Designing a minibinder against 8-oxo-dGTP diphosphatase

The surface our binder covers on 8-oxo-dGTP diphosphatase combines strands, short stretches of helix and loops, with aromatic side chains lying near many acidic ones. The binder has 65 residues and three helices.

Target sequence: MQRYAGVVARYDGMVALVREEYHAWDAPYWNLPSGAVEDGEVPASGAARELREESGLRAAAGELELVWTTRTVADGRATSRSWNYLVDVADPAFAVDDPDGSVMEVRWFPVPDAVRLLGEMPYPPIAVPAVDYLTSGVPGRNWVFTLADANWTWSS

Starting binder: MKKKMTKKEIDEFTEEMKKDMEKAKTKEEVLEVFNEFLDKGNFDKQSLLIVFAMLYTKYYNKIKD

In silico complex, binder last:
């Protein structure tokens, strides 16, 4: 089971998003700064590290507040979990140090724009919880996403 | 520590999957490609999981029942 961590990073009422692009898919998409939690790494530390790598934004793992989790099950097989955090950063300056080269850019967006862009991202286990949190402000949901016969369903 | 896939490796993996999906003529064949690539994929990069799932849903739903 793969483990992922993501961050809603805020500054001055803005949310940081990263733009990603892959050749096999038609179009770039915007995502939260996020990535895999490494072996032996706790999720909050993975979230802080990915935030730094993908955006240059700095926060100690202890400053991150867990605001939702996901579990994803594909065709009856458990496939992944995610832990997603909120943090208010002190320094808004970006610096991308992404050794994989997948992050094309990072930007600050007003919340309504971040909601729209995350809602257009084509992966429901990221899009649905992120939009819910940014529109409702309600933390603490533990989502389950199921992919069956190539269709997503979910509950929280 | 596991080696992270680079963007180039992710692109190569997903292009190979796309080519195999394009050959599939039935939903069962699409599912077989999905399971093959699920078994051999290194999902240390979340973007691989995202593109993988999107390709699966695209090609599965392209085939009429």

Every structure and outcome here is computed, with effects judged by comparing predicted interfaces, and nothing is measured. Each trial alters the template, the best design so far. Replaced residues belong to the binder, and the partners they touch belong to the target.

Trial 1. Leu31 grazes Asp75, while Ile50 rests against Tyr29, Met121, Tyr123 and Ile126. Should L31D+I50A count as a gain in binding?

Prediction: Yes, it gains, and becomes the template. Ala50 keeps only Tyr123, and Asp31 sits near the like charges of Asp75 and Asp149. Neither looks helpful, but new contacts appear elsewhere, so a smaller residue at 50 may let the binder settle differently.

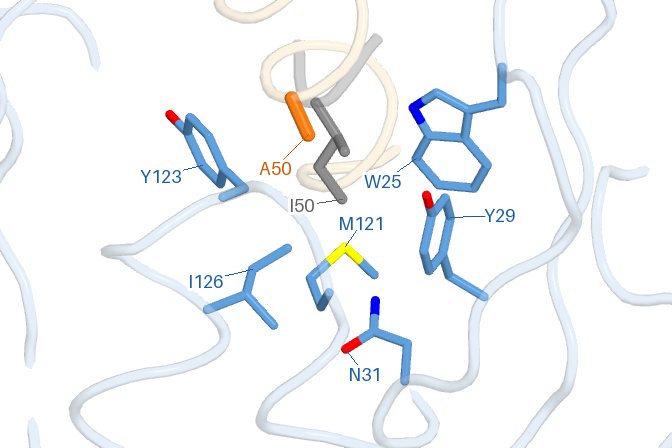
I50A near Tyr29, Met121, Tyr123 and Ile126, with the old side chain gray, the new one orange and target residues blue. The close-ups each come from a single predicted structure, whose polar contacts are dashed; the discussion ignores those that don't recur across predictions.

Trial 2. Asn35 hydrogen-bonds to Asp75 and Arg77, and Ala53 touches Tyr123. Is N35P+A53L a better binder than the template?

Prediction: No, far poorer. No reliable placement emerges. Proline may disrupt the second helix, or leucine may crowd Tyr123.

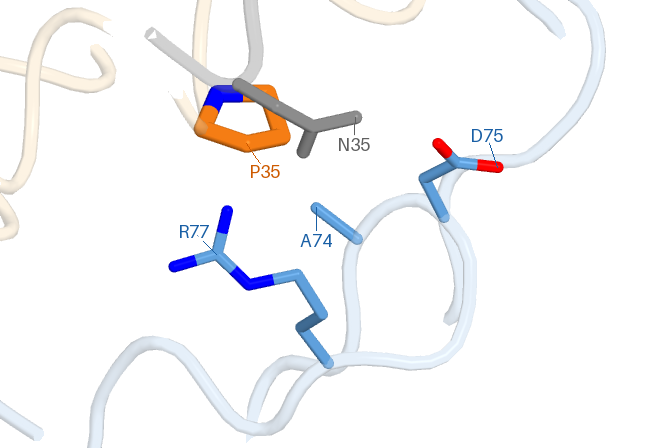
N35P laid onto the earlier pose, beside Ala74, Asp75 and Arg77.

Trial 3. Gln46 lies against Tyr4 and Ile126, and Ala50 against Tyr123. True or false: Q46H+A50I would boost predicted affinity.

Prediction: False; it falls sharply. His46 adds a hydrogen bond to Ser34 and Ile50 regains its old partners, but the binder's Lys45 loses its salt bridge to Glu20. Bulk here may displace neighbouring contacts.

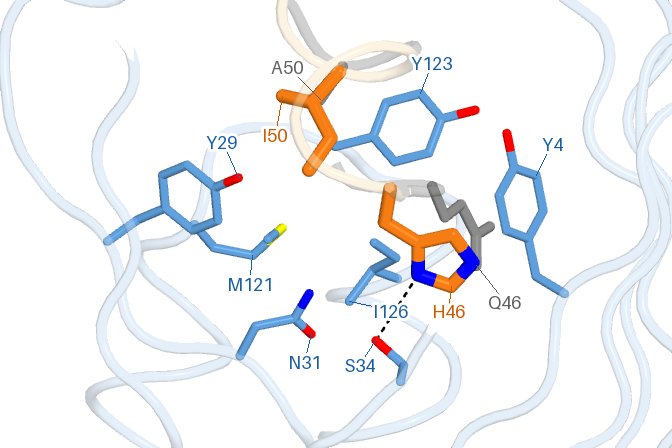
Q46H+A50I among Tyr4, Ser34, Tyr123 and Ile126.

Trial 4. Phe43 touches Gln2, and Lys45 forms salt bridges with Glu20 and Glu54. Will the target be held less tightly after F43R+K45D?

Prediction: Yes, less tightly. Arg43 makes backbone hydrogen bonds to Gln2 and Tyr4, while Asp45 faces both glutamates with their own charge. Repulsion is the likely cost.

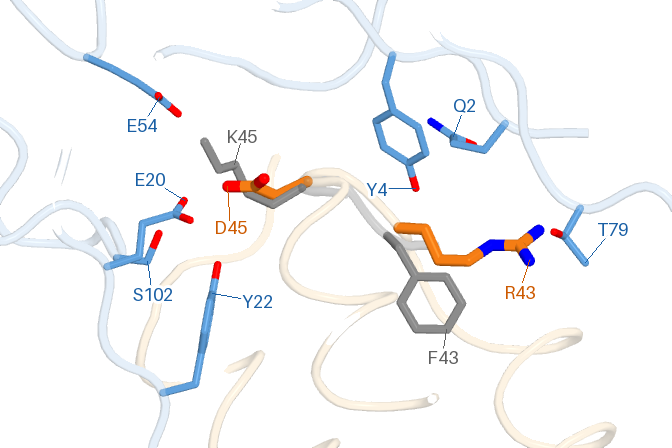
F43R+K45D with Gln2, Tyr4, Glu20 and Glu54.

Trial 5. Gly41 brushes Gln2, Ala53 meets Tyr123, and Tyr56 lies on Leu147 and Ala150. Is G41R+A53P+Y56E a gain-of-binding variant?

Prediction: No, it loses heavily. The complex has no dependable arrangement. A proline within the third helix and the loss of an aromatic ring are both plausible causes.

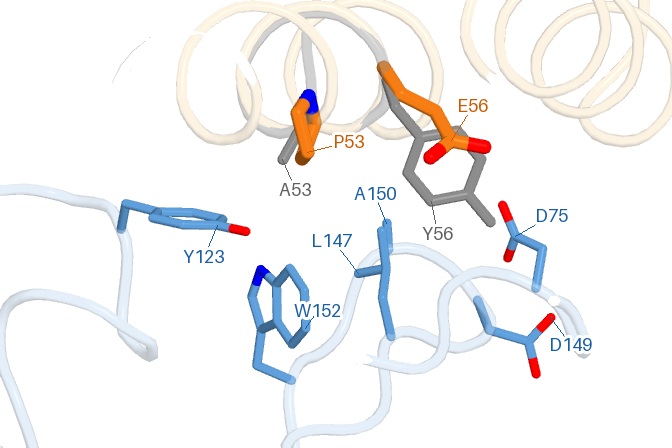
A53P+Y56E near Tyr123, Leu147 and Ala150.

Trial 6. The binder's Asp39 pairs with Arg77, and Tyr56 hydrogen-bonds to the backbone of Ala150. Does D39E+Y56F make a better binder?

Prediction: No, a much poorer one. Glu39 keeps the salt bridge, but Phe56 lacks the hydrogen bond and hardly reaches Leu147 or Ala150. The hydroxyl may hold the ring in place.

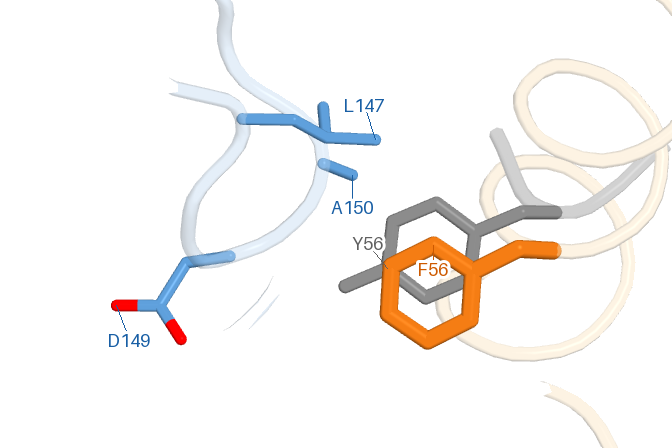
Y56F beside Leu147, Asp149 and Ala150.

Trial 7. Phe34 touches Ala74 and Leu147, Asp44 bonds to Ala36 backbone to backbone, and Gln46 meets Tyr4 and Ile126. True or false: F34Y+D44R+Q46R raises predicted affinity.

Prediction: True, it rises, and this becomes the template. Tyr34 keeps Leu147. Arg44 forms salt bridges with Glu38 and Glu50, despite nearby Arg49. Arg46 adds hydrogen bonds to Thr70, Ser82 and the Pro125 backbone. Long, positive side chains seem to suit these acids and oxygen atoms, though the three replacements share the credit.

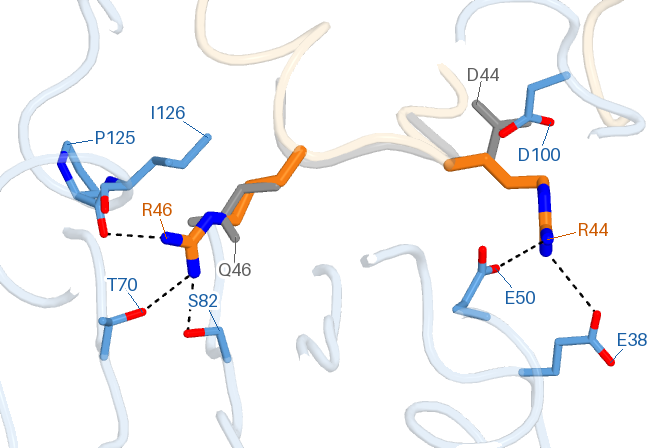
D44R+Q46R with Glu38, Glu50, Thr70, Ser82 and Pro125.

Trial 8. Leu55 only skims Ala24. Does L55W loosen the hold on the target?

Prediction: Yes, greatly. Trp55 settles against Ala24, but the binder's Ile10 and Ser47 stop resting on Tyr22. The large ring may shift the binder off more useful contacts.

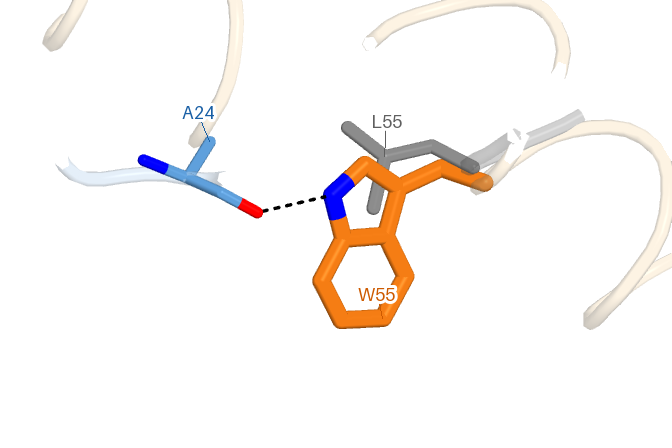
L55W next to Ala24.

Trial 9. Arg44 pairs with Glu38 and Glu50, and Lys45 with Glu20 and Glu54. Should we expect R44L+K45L to gain binding?

Prediction: No, it loses a great deal. Both leucines make only glancing contact. Hydrocarbon cannot form salt bridges, which probably explains the loss on this acidic patch.

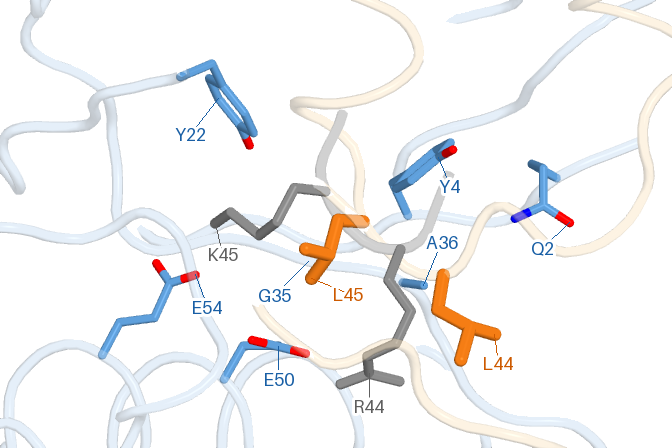
R44L+K45L near Tyr4, Ala36, Glu50 and Glu54.

Trial 10. Val51 sits against Tyr22 and Trp25, and Thr57 against Ala150. Would V51I+T57V outdo the template?

Prediction: Yes, it is the better binder and takes over as template. Ile51 also reaches Ala24, while Val57 keeps Ala150. A little more hydrocarbon plausibly suits both nonpolar spots, though neither is tested alone.

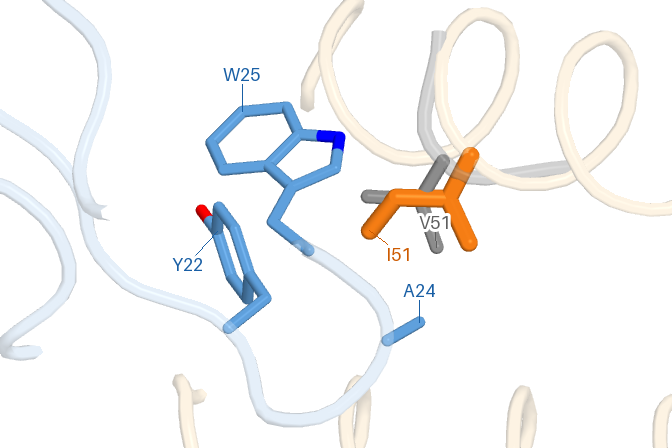
V51I against Tyr22, Ala24 and Trp25.

Trial 11. Lys4 pairs with Glu50 and Glu53, and Asp11 touches His23 and hydrogen-bonds to its backbone. True or false: K4R+D11E improves predicted affinity.

Prediction: False; it drops. Arg4 trades Glu50 for Asp100, Glu11 loses the hydrogen bond, and the binder's Lys7 leaves Glu21 and Tyr22. The longer side chains may unseat the first helix.

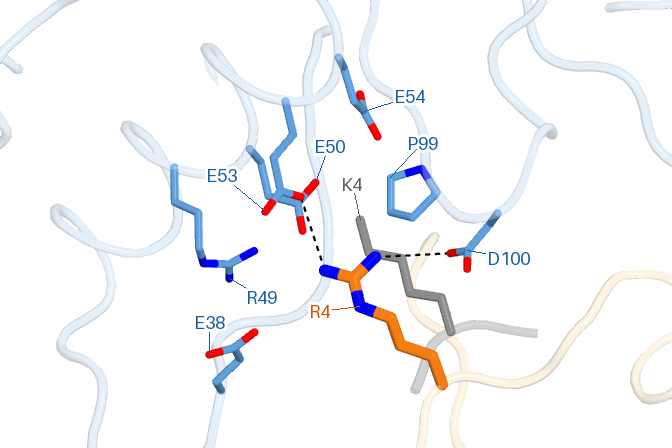
K4R among Glu50, Glu53, Pro99 and Asp100.

Trial 12. Lys4 has those same salt bridges, and Met5 brushes Asp100. Is the target bound less tightly after K4M+M5E?

Prediction: Yes, less tightly. Met4 finds no lasting partner, and Glu5 still brushes Asp100. Lost attraction could contribute, as could an acid approaching another acid.

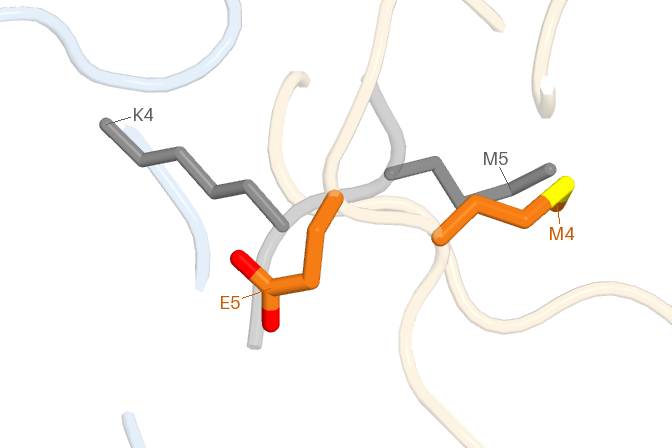
K4M+M5E with the old binder laid onto the new pose and no target residue near enough to draw.

Trial 13. Asn35 hydrogen-bonds to both Asp75 and Arg77. Does N35S count as a gain in binding?

Prediction: No, it is a loss. Ser35 holds only Arg77, probably because it is too short to span both partners as the amide does.

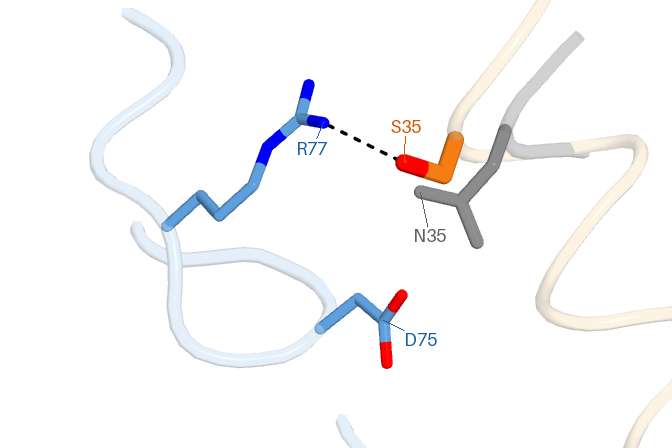
N35S with Asp75 and Arg77.

Trial 14. The binder's Asp39 pairs with Arg77, and Lys45 engages Glu20, Glu54 and Ser102. Is D39N+K45Y the better binder?

Prediction: No, the poorer. Asn39 keeps a hydrogen bond to Arg77, while Tyr45 merely grazes Tyr4. Removing the charges at both sites is the likely cost.

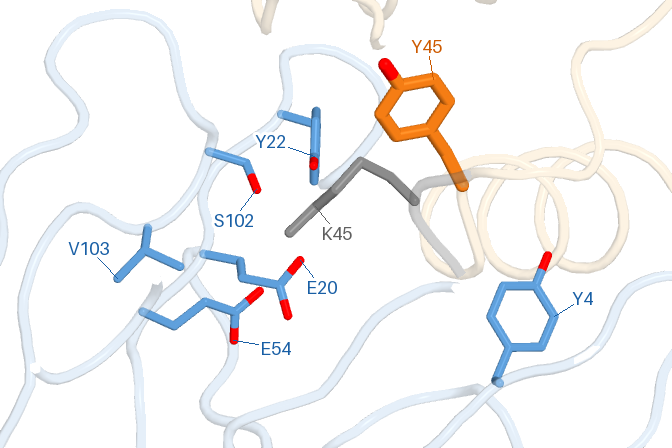
K45Y near Tyr4, Glu20, Glu54 and Ser102.

Trial 15. Met5 skims Asp100, while Ser47 hydrogen-bonds to Glu20 beside Tyr22 and Trp25. True or false: M5H+S47M boosts predicted affinity.

Prediction: False; it goes down. His5 has no consistent partner, and Met47 reaches Met121 but gives up Glu20. That spot may prefer a small hydrogen-bond donor.

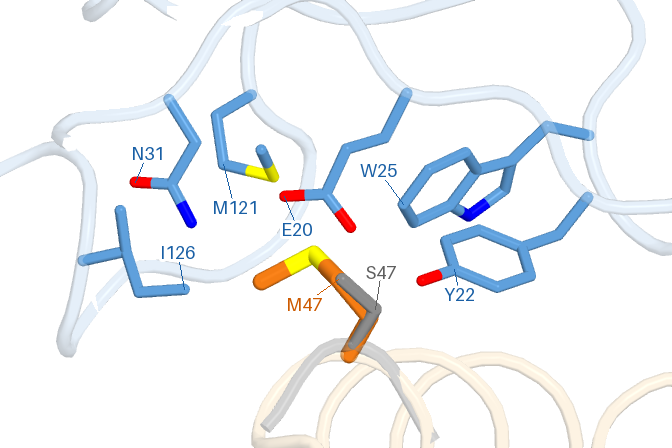
S47M among Glu20, Tyr22, Trp25 and Met121.

Trial 16. Lys4 pairs with Glu50 and Glu53, Lys7 touches Glu21, Tyr22 and Asp100, and Met54 lies on Ala24 and Trp25. Will K4L+K7W+M54K weaken the hold?

Prediction: No, it is about equally tight, and the template stays. Leu4 loses the salt bridges, Trp7 lies along Tyr22, Gly101 and Ser102, and Lys54 pairs with Asp26. Gains and losses may cancel.

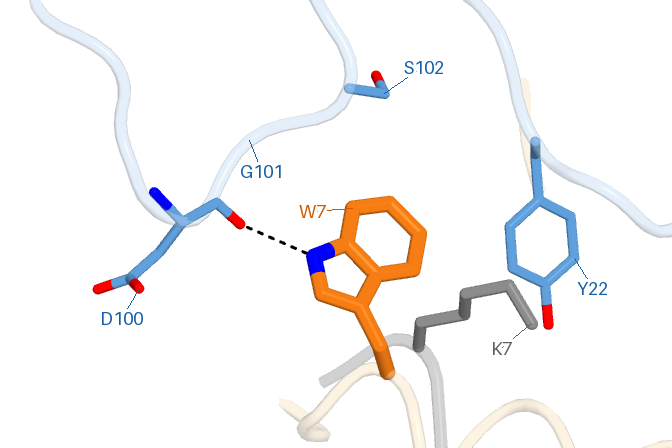
K7W by Tyr22, Asp100, Gly101 and Ser102, with the old binder laid onto the new pose.

Trial 17. Leu38 rests on Arg77 and Thr79, while Arg46 touches Tyr4 and Ile126 and hydrogen-bonds to Thr70. Is L38A+R46N a gain-of-binding variant?

Prediction: No, it loses badly. Ala38 leaves both partners, and Asn46 keeps Tyr4 and Ile126 but misses Thr70. Both positions probably need their reach.

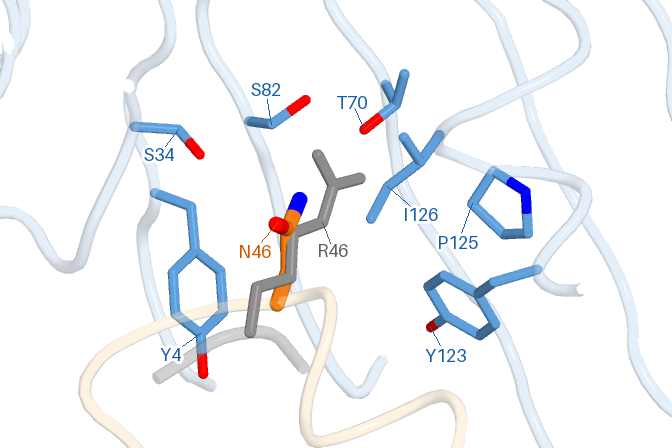
R46N near Tyr4, Thr70 and Ile126.

Trial 18. Lys7 touches Glu21 and Tyr22, while Phe43 meets Gln2 and makes a backbone hydrogen bond to Tyr4. Does K7M+F43V beat the template?

Prediction: No, it binds more poorly. Met7 trades Glu21 for Ser102, and Val43 keeps the same partners. These contacts do not clearly explain the decline.

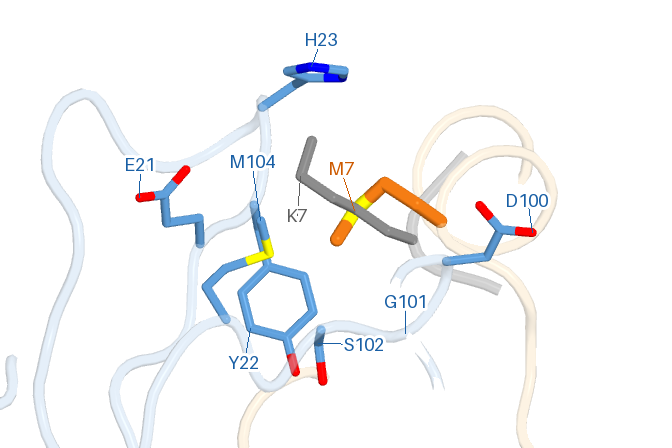
K7M beside Glu21, Tyr22 and Ser102.

Trial 19. Phe52 has no persistent contact with the target. True or false: F52L increases predicted affinity.

Prediction: True, it goes up, and the replacement is kept. Leu52 has no steady partner either, so contacts offer no explanation. The binder's own packing may have changed.

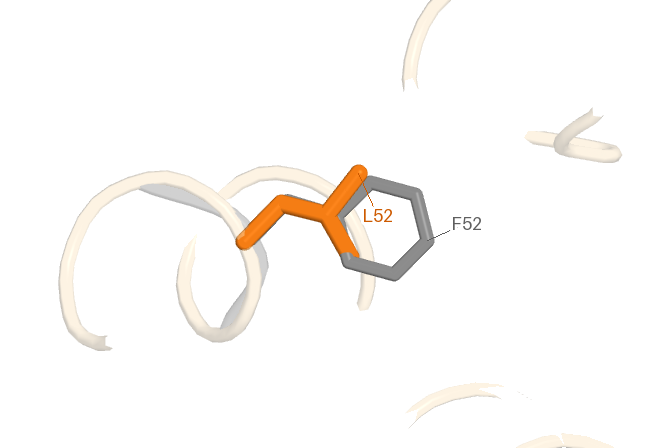
F52L, with no target residue close enough to draw.

The best design overall therefore carries L31D+F34Y+D44R+Q46R+I50A+V51I+F52L+T57V. It is predicted to bind far better than the starting binder, with a confidently modelled interface.

Final binder: MKKKMTKKEIDEFTEEMKKDMEKAKTKEEVDEVYNEFLDKGNFRKRSLLAILAMLYVKYYNKIKD

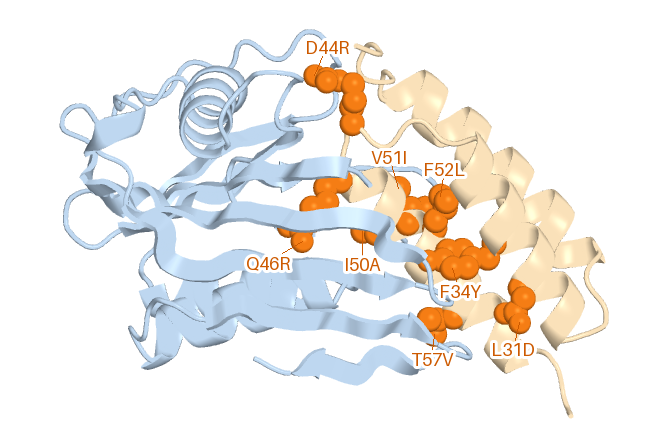
The final complex, with the target pale blue, the binder pale orange and side chains that differ from the start as orange spheres.

What does this target want? Most replacements come in groups, so single positions are judged largely by inference. The predictions favor positive side chains at binder positions 44 and 45, facing the target's Glu38, Glu20 and Glu54, and a long arginine at 46 reaching Thr70. Along the third helix they favor a small donor at 47 for Glu20, alanines at 50 and 53 against Tyr123, moderate nonpolar residues at 51 and 57, and tyrosine at 56, hydroxyl included. Leucine is preferred to phenylalanine at 52. On the second helix, Asn35, Leu38 and Asp39 suit the target's patch around Asp75 and Arg77.

The predictions discourage acidic or uncharged replacements at 45, shortening 35 or 46, tryptophan at 55, and prolines within the helices. An added contact is worth little if making it costs the binder better ones.